# Nanobody mutations against a shikimate dehydrogenase domain

The target was a shikimate dehydrogenase substrate binding N-terminal domain-containing protein from the Terrabacteria group.

Target sequence: MTSSVFLLGDPVSRSLSPAMQNAAFAALGIDCRYVLREVDRAGLAGAMAELRADERILGANVTIPHKESVIAFLDDVDPQAARIGAVNTISRQGARLKGWNTDVG

Starting nanobody, numbered sequentially along the chain: EVQLVESGGGLVQPGGSLRLSCTASGMIRSIDKMGWYRQAPGNQRELAATINRNGRTIYADSVKGRFTISRDKNTVYLQMNSLKPEDTAVYYCHLVDEESEYLSRDYWGQGTQVTVSS

Here is the predicted structure of the unmutated complex.
């Protein structure tokens, strides 16, 4: 079955990231869908529970307003992201979720 | 707007059974999956069971063999057998709607209390 990666944020419905990311997946022959998931602050706990529960969701990018608060739902945070206090990228490592920050580079 | 209404919760003795149901209404475009999550006091919300559009199911290890999820159109059911005190929680209905090709939204019910107590 096709895997997926979320963009978690609010608002995200007008983001152009899916067009670019899904074109890249298609060009590389990767069976994965980049999907916008519009989630307000009250919905973040549920979204993270879903991500943890479904192994076909490989990870997520995180944008406003969740970059700081998402850290509480992660098993591990890359030291650079921890120093910044914000995560924009979540990867699945089996049953564990690890956060990164790729905005600083 | 999509609304989820849960029913079927209650108080039951260990070893008993309950059947939860949840009906979705409103402007649903294409249901990707429906499911049940639960939250006990002091814990984070966790999956109990989910079923996707193709009928594929995922169960938490703690409920496998005891709980069965099924779906009929916009209604999802959770048959809960051999209930244990550790199953005590608020059970939330969850729906993921594919609003467009690359946009999905999720919706949550207000929850129904299940209490397993001798």

All structures and binding outcomes here were computed, and none was checked by experiment.

## Design 1: N54->H and S104->M

The binder's N54, in CDR2, had no lasting target contact. Its S104, in CDR3, paired backbones with target L36 and hydrogen-bonded to target R37. Predicted binding by the variant resembled that of the starting nanobody, which remained the working design.

H54 stayed free. M104 kept the backbone pairing and lay against target V35 and R37, so nonpolar contact may have offset the lost hydrogen bond.

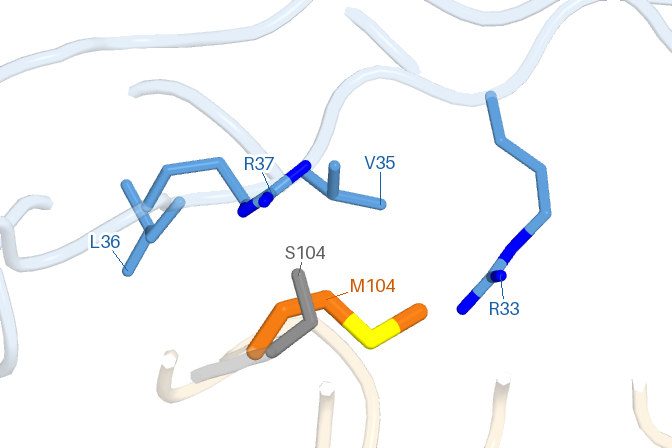
S104->M beside target V35, L36 and R37, with the old side chain gray, the new one orange and target residues blue. These views use one predicted model apiece and draw its polar contacts as dashes; the text goes by what most predictions agree on, which may be fewer bonds.

## Design 2: N54->H and D106->E

N54->H was now paired with a mutation at CDR3's D106, which formed a salt bridge with target R37 but sat near the like-charged target E50. Given these mutations, the variant was expected to fall short of the working design, and it was set aside.

H54 again touched nothing steadily. The longer E106 kept both charge interactions and also reached target A47. These contacts did not explain the decline.

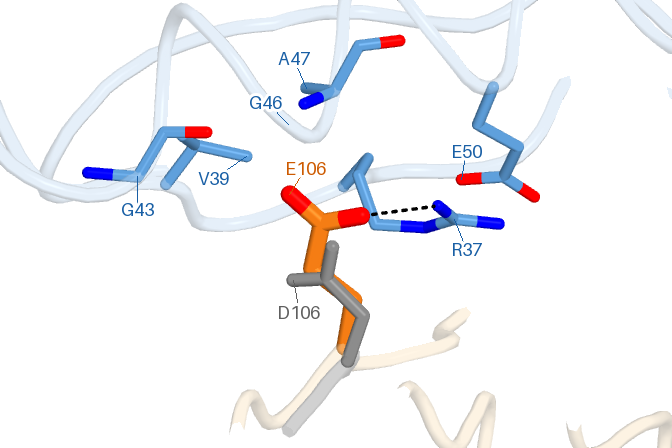
D106->E near target R37, A47 and E50.

## Design 3: N54->H, L103->Y and D106->E

The same pair was joined by a mutation at CDR3's L103, which rested against target S13 and L36. Together they were expected to weaken the complex, and none was kept.

Y103 preserved the leucine's contacts and added a hydrogen bond to target E38, while binder H94 lost touch with target E50. Whatever the tyrosine offered, it did not rescue the other mutations.

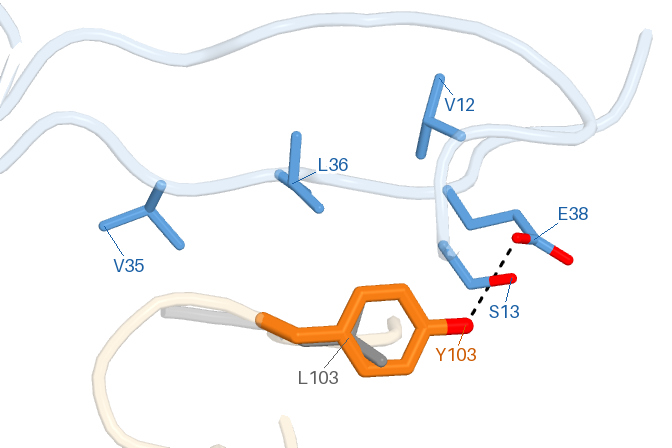
L103->Y beside target S13, L36 and E38.

## Design 4: K33->L and D106->E

The binder's K33, in CDR1, formed salt bridges with target E50 and D54, while its D106 bridged to target R37. Under these mutations, predicted binding was far worse, and both were dropped.

The binder could not be placed reliably. Leucine cannot pair with acids, so this binding position may have depended on the lysine's charge, although D106->E could have contributed.

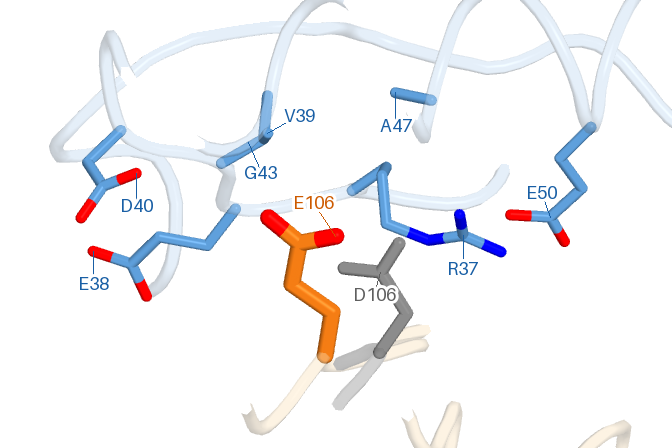
D106->E with target R37, D40 and E50.

## Design 5: R56->K and L103->Y

The binder's R56, in CDR2, lay close to the target's own R56, positive against positive. Binder L103 touched target S13 and L36. Predicted binding by the variant surpassed that of the working design, and it took over that role.

K56 contacted target M1 and no longer showed the charge conflict. Y103 again reached target E38, its hydroxyl suiting a carboxylate partner. Less repulsion, the added hydrogen bond or both could account for the gain.

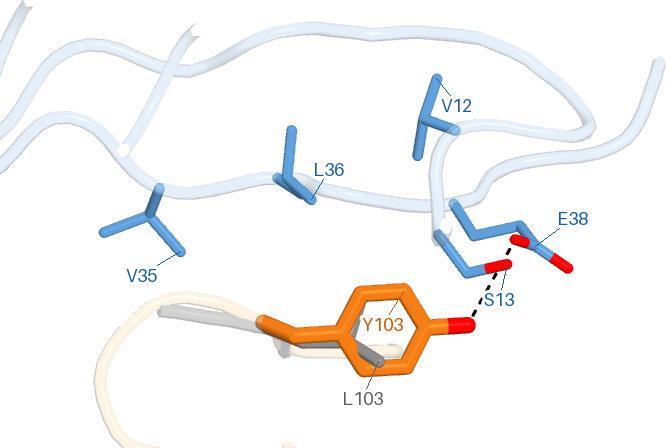
L103->Y with target S13, L36 and E38.

## Design 6: Y102->F, Y103->G and D106->P

In CDR3, Y102 lay against target P18, N22 and R33 and paired backbones with target L36. Y103 touched target S13, L36 and E38, and D106 bridged to target R37. Given these mutations, the variant was expected to fall far short of the working design and was discarded.

No dependable complex emerged. Glycine removed a whole ring, and proline removed a charge while constraining the backbone, so the milder Y102->F could not be judged separately.

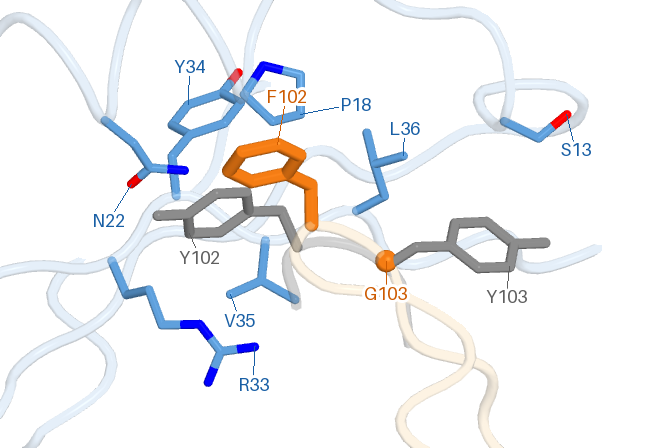
Y102->F and Y103->G near target S13, P18, N22 and L36.

## Design 7: Y102->I and S104->I

Both binder residues paired backbones with target L36. Y102 also covered target P18, N22 and R33, and S104 hydrogen-bonded to target R37. These mutations were expected to weaken the complex and were not retained.

I102 no longer reached target N22. I104 gained target V35 and a backbone bond to target E38, but binder K33 lost its bridge to target D54, and framework Y37 left target A49 and E50. Local gains apparently failed to cover the wider losses.

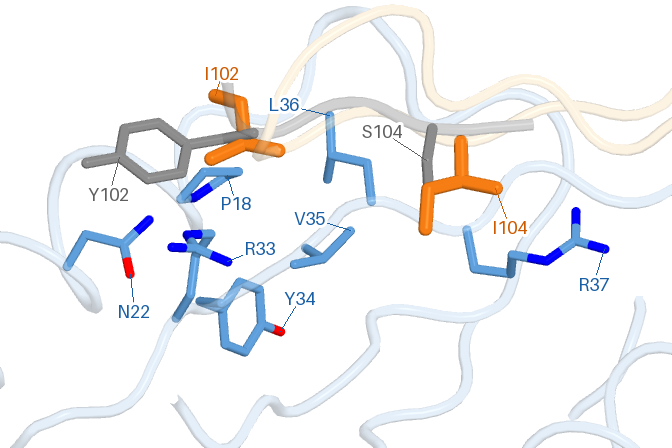
Y102->I and S104->I beside target P18, N22, V35 and R37.

## Design 8: Y102->D and S104->G

The same binder residues, flanking Y103 and bonded to the backbone of target L36, were changed again. Under this pair, modelled binding was far worse, so the working design stood.

The binder's placement was uncertain. Glycine can still make backbone hydrogen bonds, but its flexibility may have made this segment harder to hold extended, especially without the ring at 102.

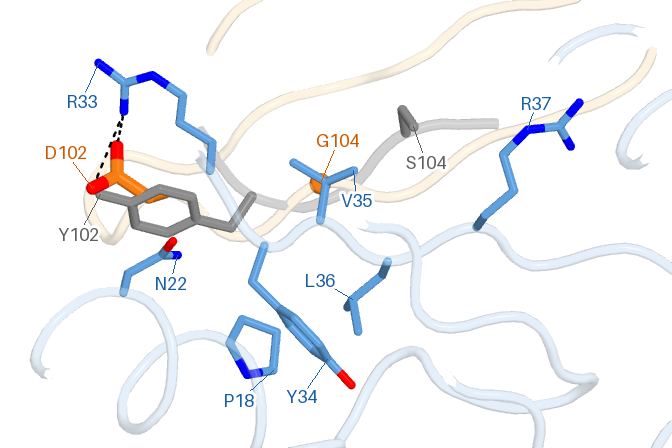
Y102->D and S104->G near target P18, R33, L36 and R37.

## Design 9: V96->I, E99->D and Y103->L

Within CDR3, V96 touched target R37, E99 had no stable partner, and Y103 met target S13, L36 and E38. Predicted binding by the variant trailed that of the working design by a wide margin, and it was rejected.

I96 only grazed target R37 and E50, D99 stayed free, and L103 gave up target E38. Binder D106 also lost its bridge to target R37. Losing these polar links probably mattered, though no single mutation could be blamed.

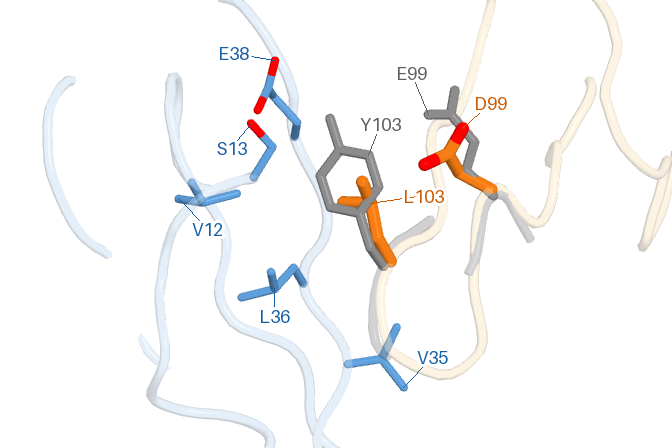
Y103->L and E99->D, with target S13, L36 and E38.

## Design 10: S100->D and Y102->D

CDR3's S100 made no persistent contact, whereas Y102 rested on target P18, N22 and R33. Given these mutations, the variant was expected to bind less well than the working design, which was retained.

D100 found no partner. D102 kept the backbone pairing and target P18, hydrogen-bonded to target N22 and bridged to target R33. Such bonds compete with water and may have been a poor exchange for a broad aromatic surface.

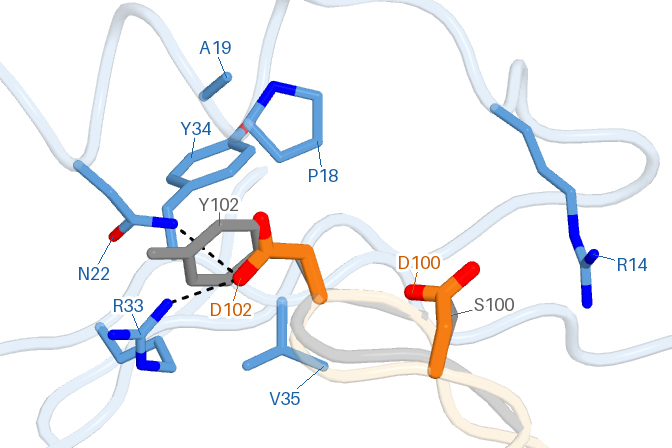
Y102->D and S100->D, with target P18, N22 and R33.

## Design 11: Y103->T and S104->G

Binder Y103 contacted target S13, L36 and E38, and binder S104 bonded to target L36 and R37. The mutations were expected to weaken the complex severely and were abandoned.

No trustworthy arrangement was found. Threonine has a hydroxyl but lacks tyrosine's reach. As in designs 6 and 8, a glycine accompanied the loss of a ring, leaving their effects entangled.

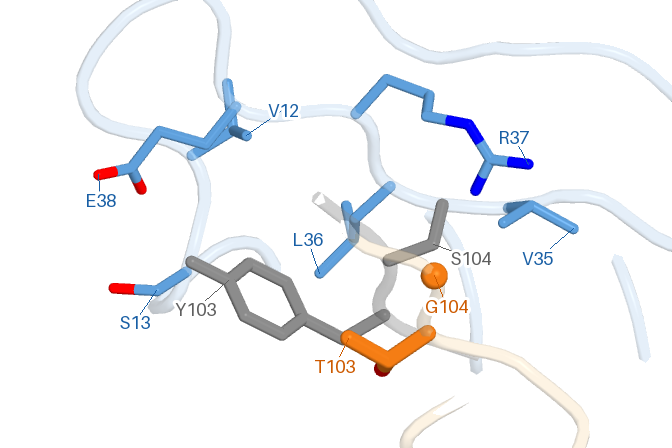
Y103->T and S104->G near target S13, L36, R37 and E38.

## Design 12: K33->L, S104->M and D106->E

Binder K33 bridged to target E50 and D54, S104 bonded to target L36 and R37, and D106 bridged to target R37. Under these mutations, predicted binding was better, and this became the working design.

The binder shifted. L33 only brushed target R37 and E50. M104 lay against target F6, V35 and R37 and paired backbones with target L36 and E38. E106 touched target E38 and V39 and bonded to the backbone of target D40, despite that residue's like charge. Framework Y37 and R45 moved toward target G43 and A42, respectively.

Extended backbone pairing and nonpolar contact plausibly replaced the salt bridges. K33->L and D106->E had fared badly in design 4, without M104, Y103 and K56, so their effect seemed to depend on context.

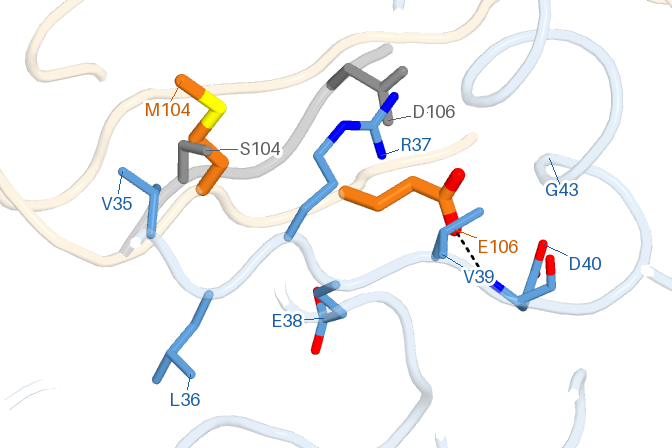
S104->M and D106->E along target V35, L36, R37, E38, V39 and D40.

## Design 13: L33->H, E101->D and E106->I

Binder L33 lightly touched target R37 and E50, CDR3's E101 made a backbone hydrogen bond to target R33, and E106 ran along target E38 to D40. Predicted binding by the variant trailed far behind that of the working design, and it went no further.

Its position could not be established. Isoleucine cannot form side-chain hydrogen bonds and may have loosened the attachment at target D40, but the other mutations remained possible causes.

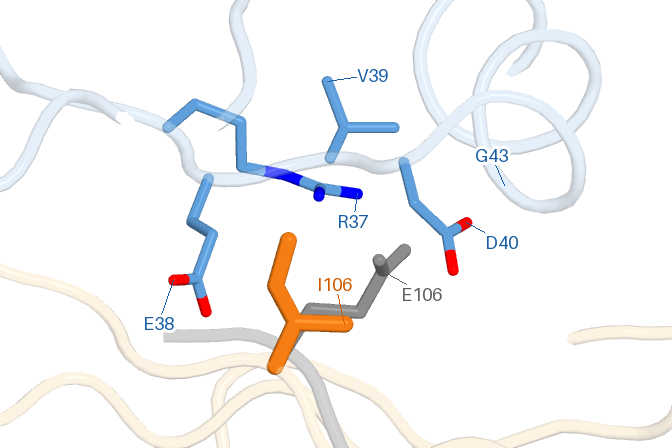
E106->I near target E38, V39 and D40, with the variant laid onto the earlier design's pose.

## Design 14: N54->H and I58->A

In CDR2, N54 still lacked a steady partner, while I58 touched target A49 and A53. Given these mutations, the variant was expected to surpass the working design, and both were carried forward.

H54, idle before the shift, now hydrogen-bonded to target R56. A58 scarcely reached target A49, and framework L47 gained target A45. The smaller side chain may have let the binder settle against this helix, though the histidine could also have helped.

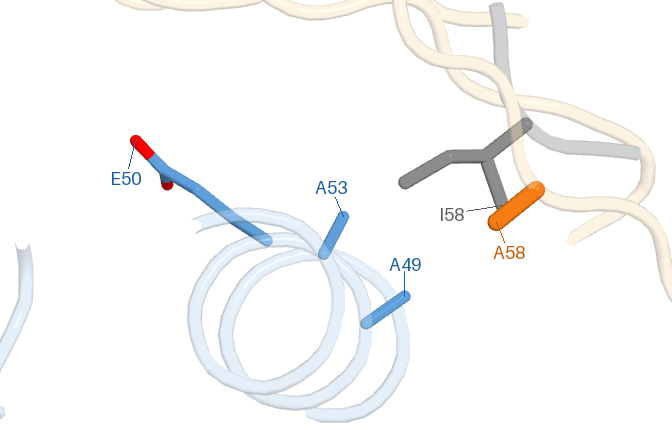
I58->A facing target A49, E50 and A53.

## Design 15: N52->F and R105->L

CDR2's N52 skimmed target A53 and D54, and CDR3's R105 skimmed target E38. These mutations were expected to weaken the complex greatly and were not adopted.

F52 pressed against target A49, E50 and A53, and L105 against target E38. However, binder L47 lost target G46, and Y103 lost its hydrogen bond to target E38. Greasy side chains beside acids, or extra bulk at the helix, may have outweighed the added contact.

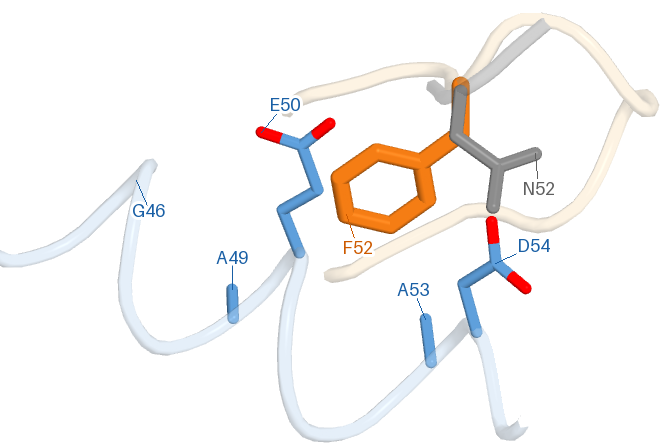
N52->F facing target A49, E50 and A53.

## Design 16: L33->R and M104->R

Binder L33 rested against target E50. Binder M104 covered target F6, V35 and R37 while pairing backbones with target L36 and E38. Under these mutations, computed binding was far worse, and the working design was unchanged.

Both arginines bridged to target E50, and R104 kept the methionine's contacts. Yet binder R33 approached the like-charged target R37, and framework Y37 lost its bonds to the backbone of target G43 and G46. Crowded positive charge may have disturbed the fit.

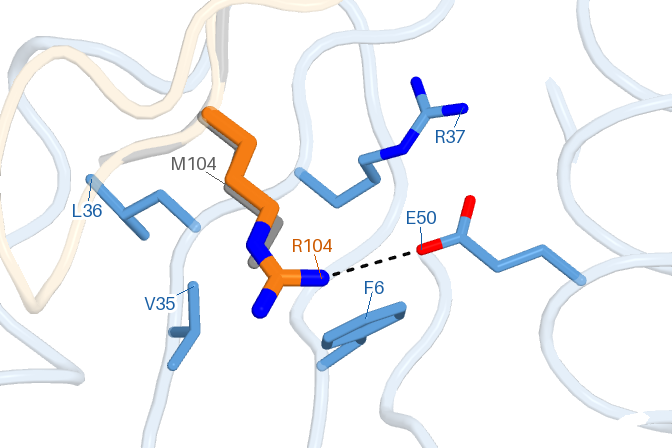
M104->R among target F6, V35, R37 and E50.

## Design 17: H54->N, V96->I and M104->S

Binder H54 hydrogen-bonded to target R56, V96 touched target R37, and M104 covered target F6, V35 and R37. Predicted binding by the variant resembled that of the working design, which stayed in place.

N54 bonded to target D54, I96 still touched target R37, and S104 kept the backbone pairing while hydrogen-bonding to target R37. Binder D32 gained a bridge to target R37, and N52 a bond to target E50, as E101 and E106 lost backbone bonds. With these apparent compensations, neither histidine nor methionine seemed indispensable.

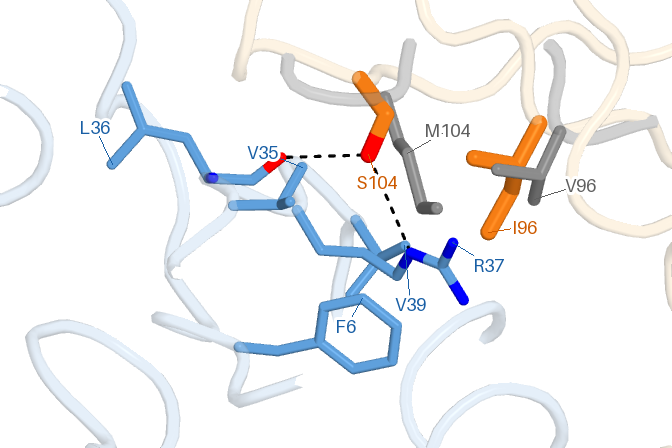
M104->S and V96->I near target F6, V35, L36 and R37.

## What the predictions favored

Design 14 was the best overall, with a confidently modelled interface and far better predicted binding than the start. It carried K33->L, N54->H, R56->K, I58->A, L103->Y, S104->M and D106->E.

Final sequence: EVQLVESGGGLVQPGGSLRLSCTASGMIRSIDLMGWYRQAPGNQRELAATINRHGKTAYADSVKGRFTISRDKNTVYLQMNSLKPEDTAVYYCHLVDEESEYYMREYWGQGTQVTVSS

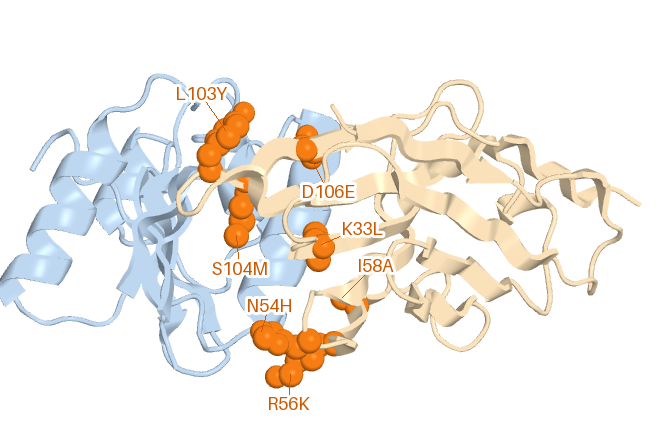
The final complex, with the target pale blue, the binder pale orange and side chains differing from the start as orange spheres.

The predictions favored CDR3 lying along the target's R33 to E38 strand, with binder positions 102 and 104 pairing backbones with it. They preferred tyrosine at 102, against target N22 and R33, and at 103, reaching target E38. Position 104 accepted methionine or serine. Glutamate at 106 suited the shifted binder, where it reached the backbone of target D40, while binder E98 bridged to target R33.

Against the target's small helical residues, from A42 to A53, the favored design used framework Y37, R45, L47 and W108, with a small alanine at 58. It had a polar residue at 54 and lysine at 56. Leucine at 33 was favored only with the shift.

Combinations to avoid, by these predictions, put glycine into CDR3's pairing segment, removed either of its tyrosines, added hydrophobic residues at 52 and 105, or crowded arginines near target R37. New salt bridges alone did not ensure better predicted binding.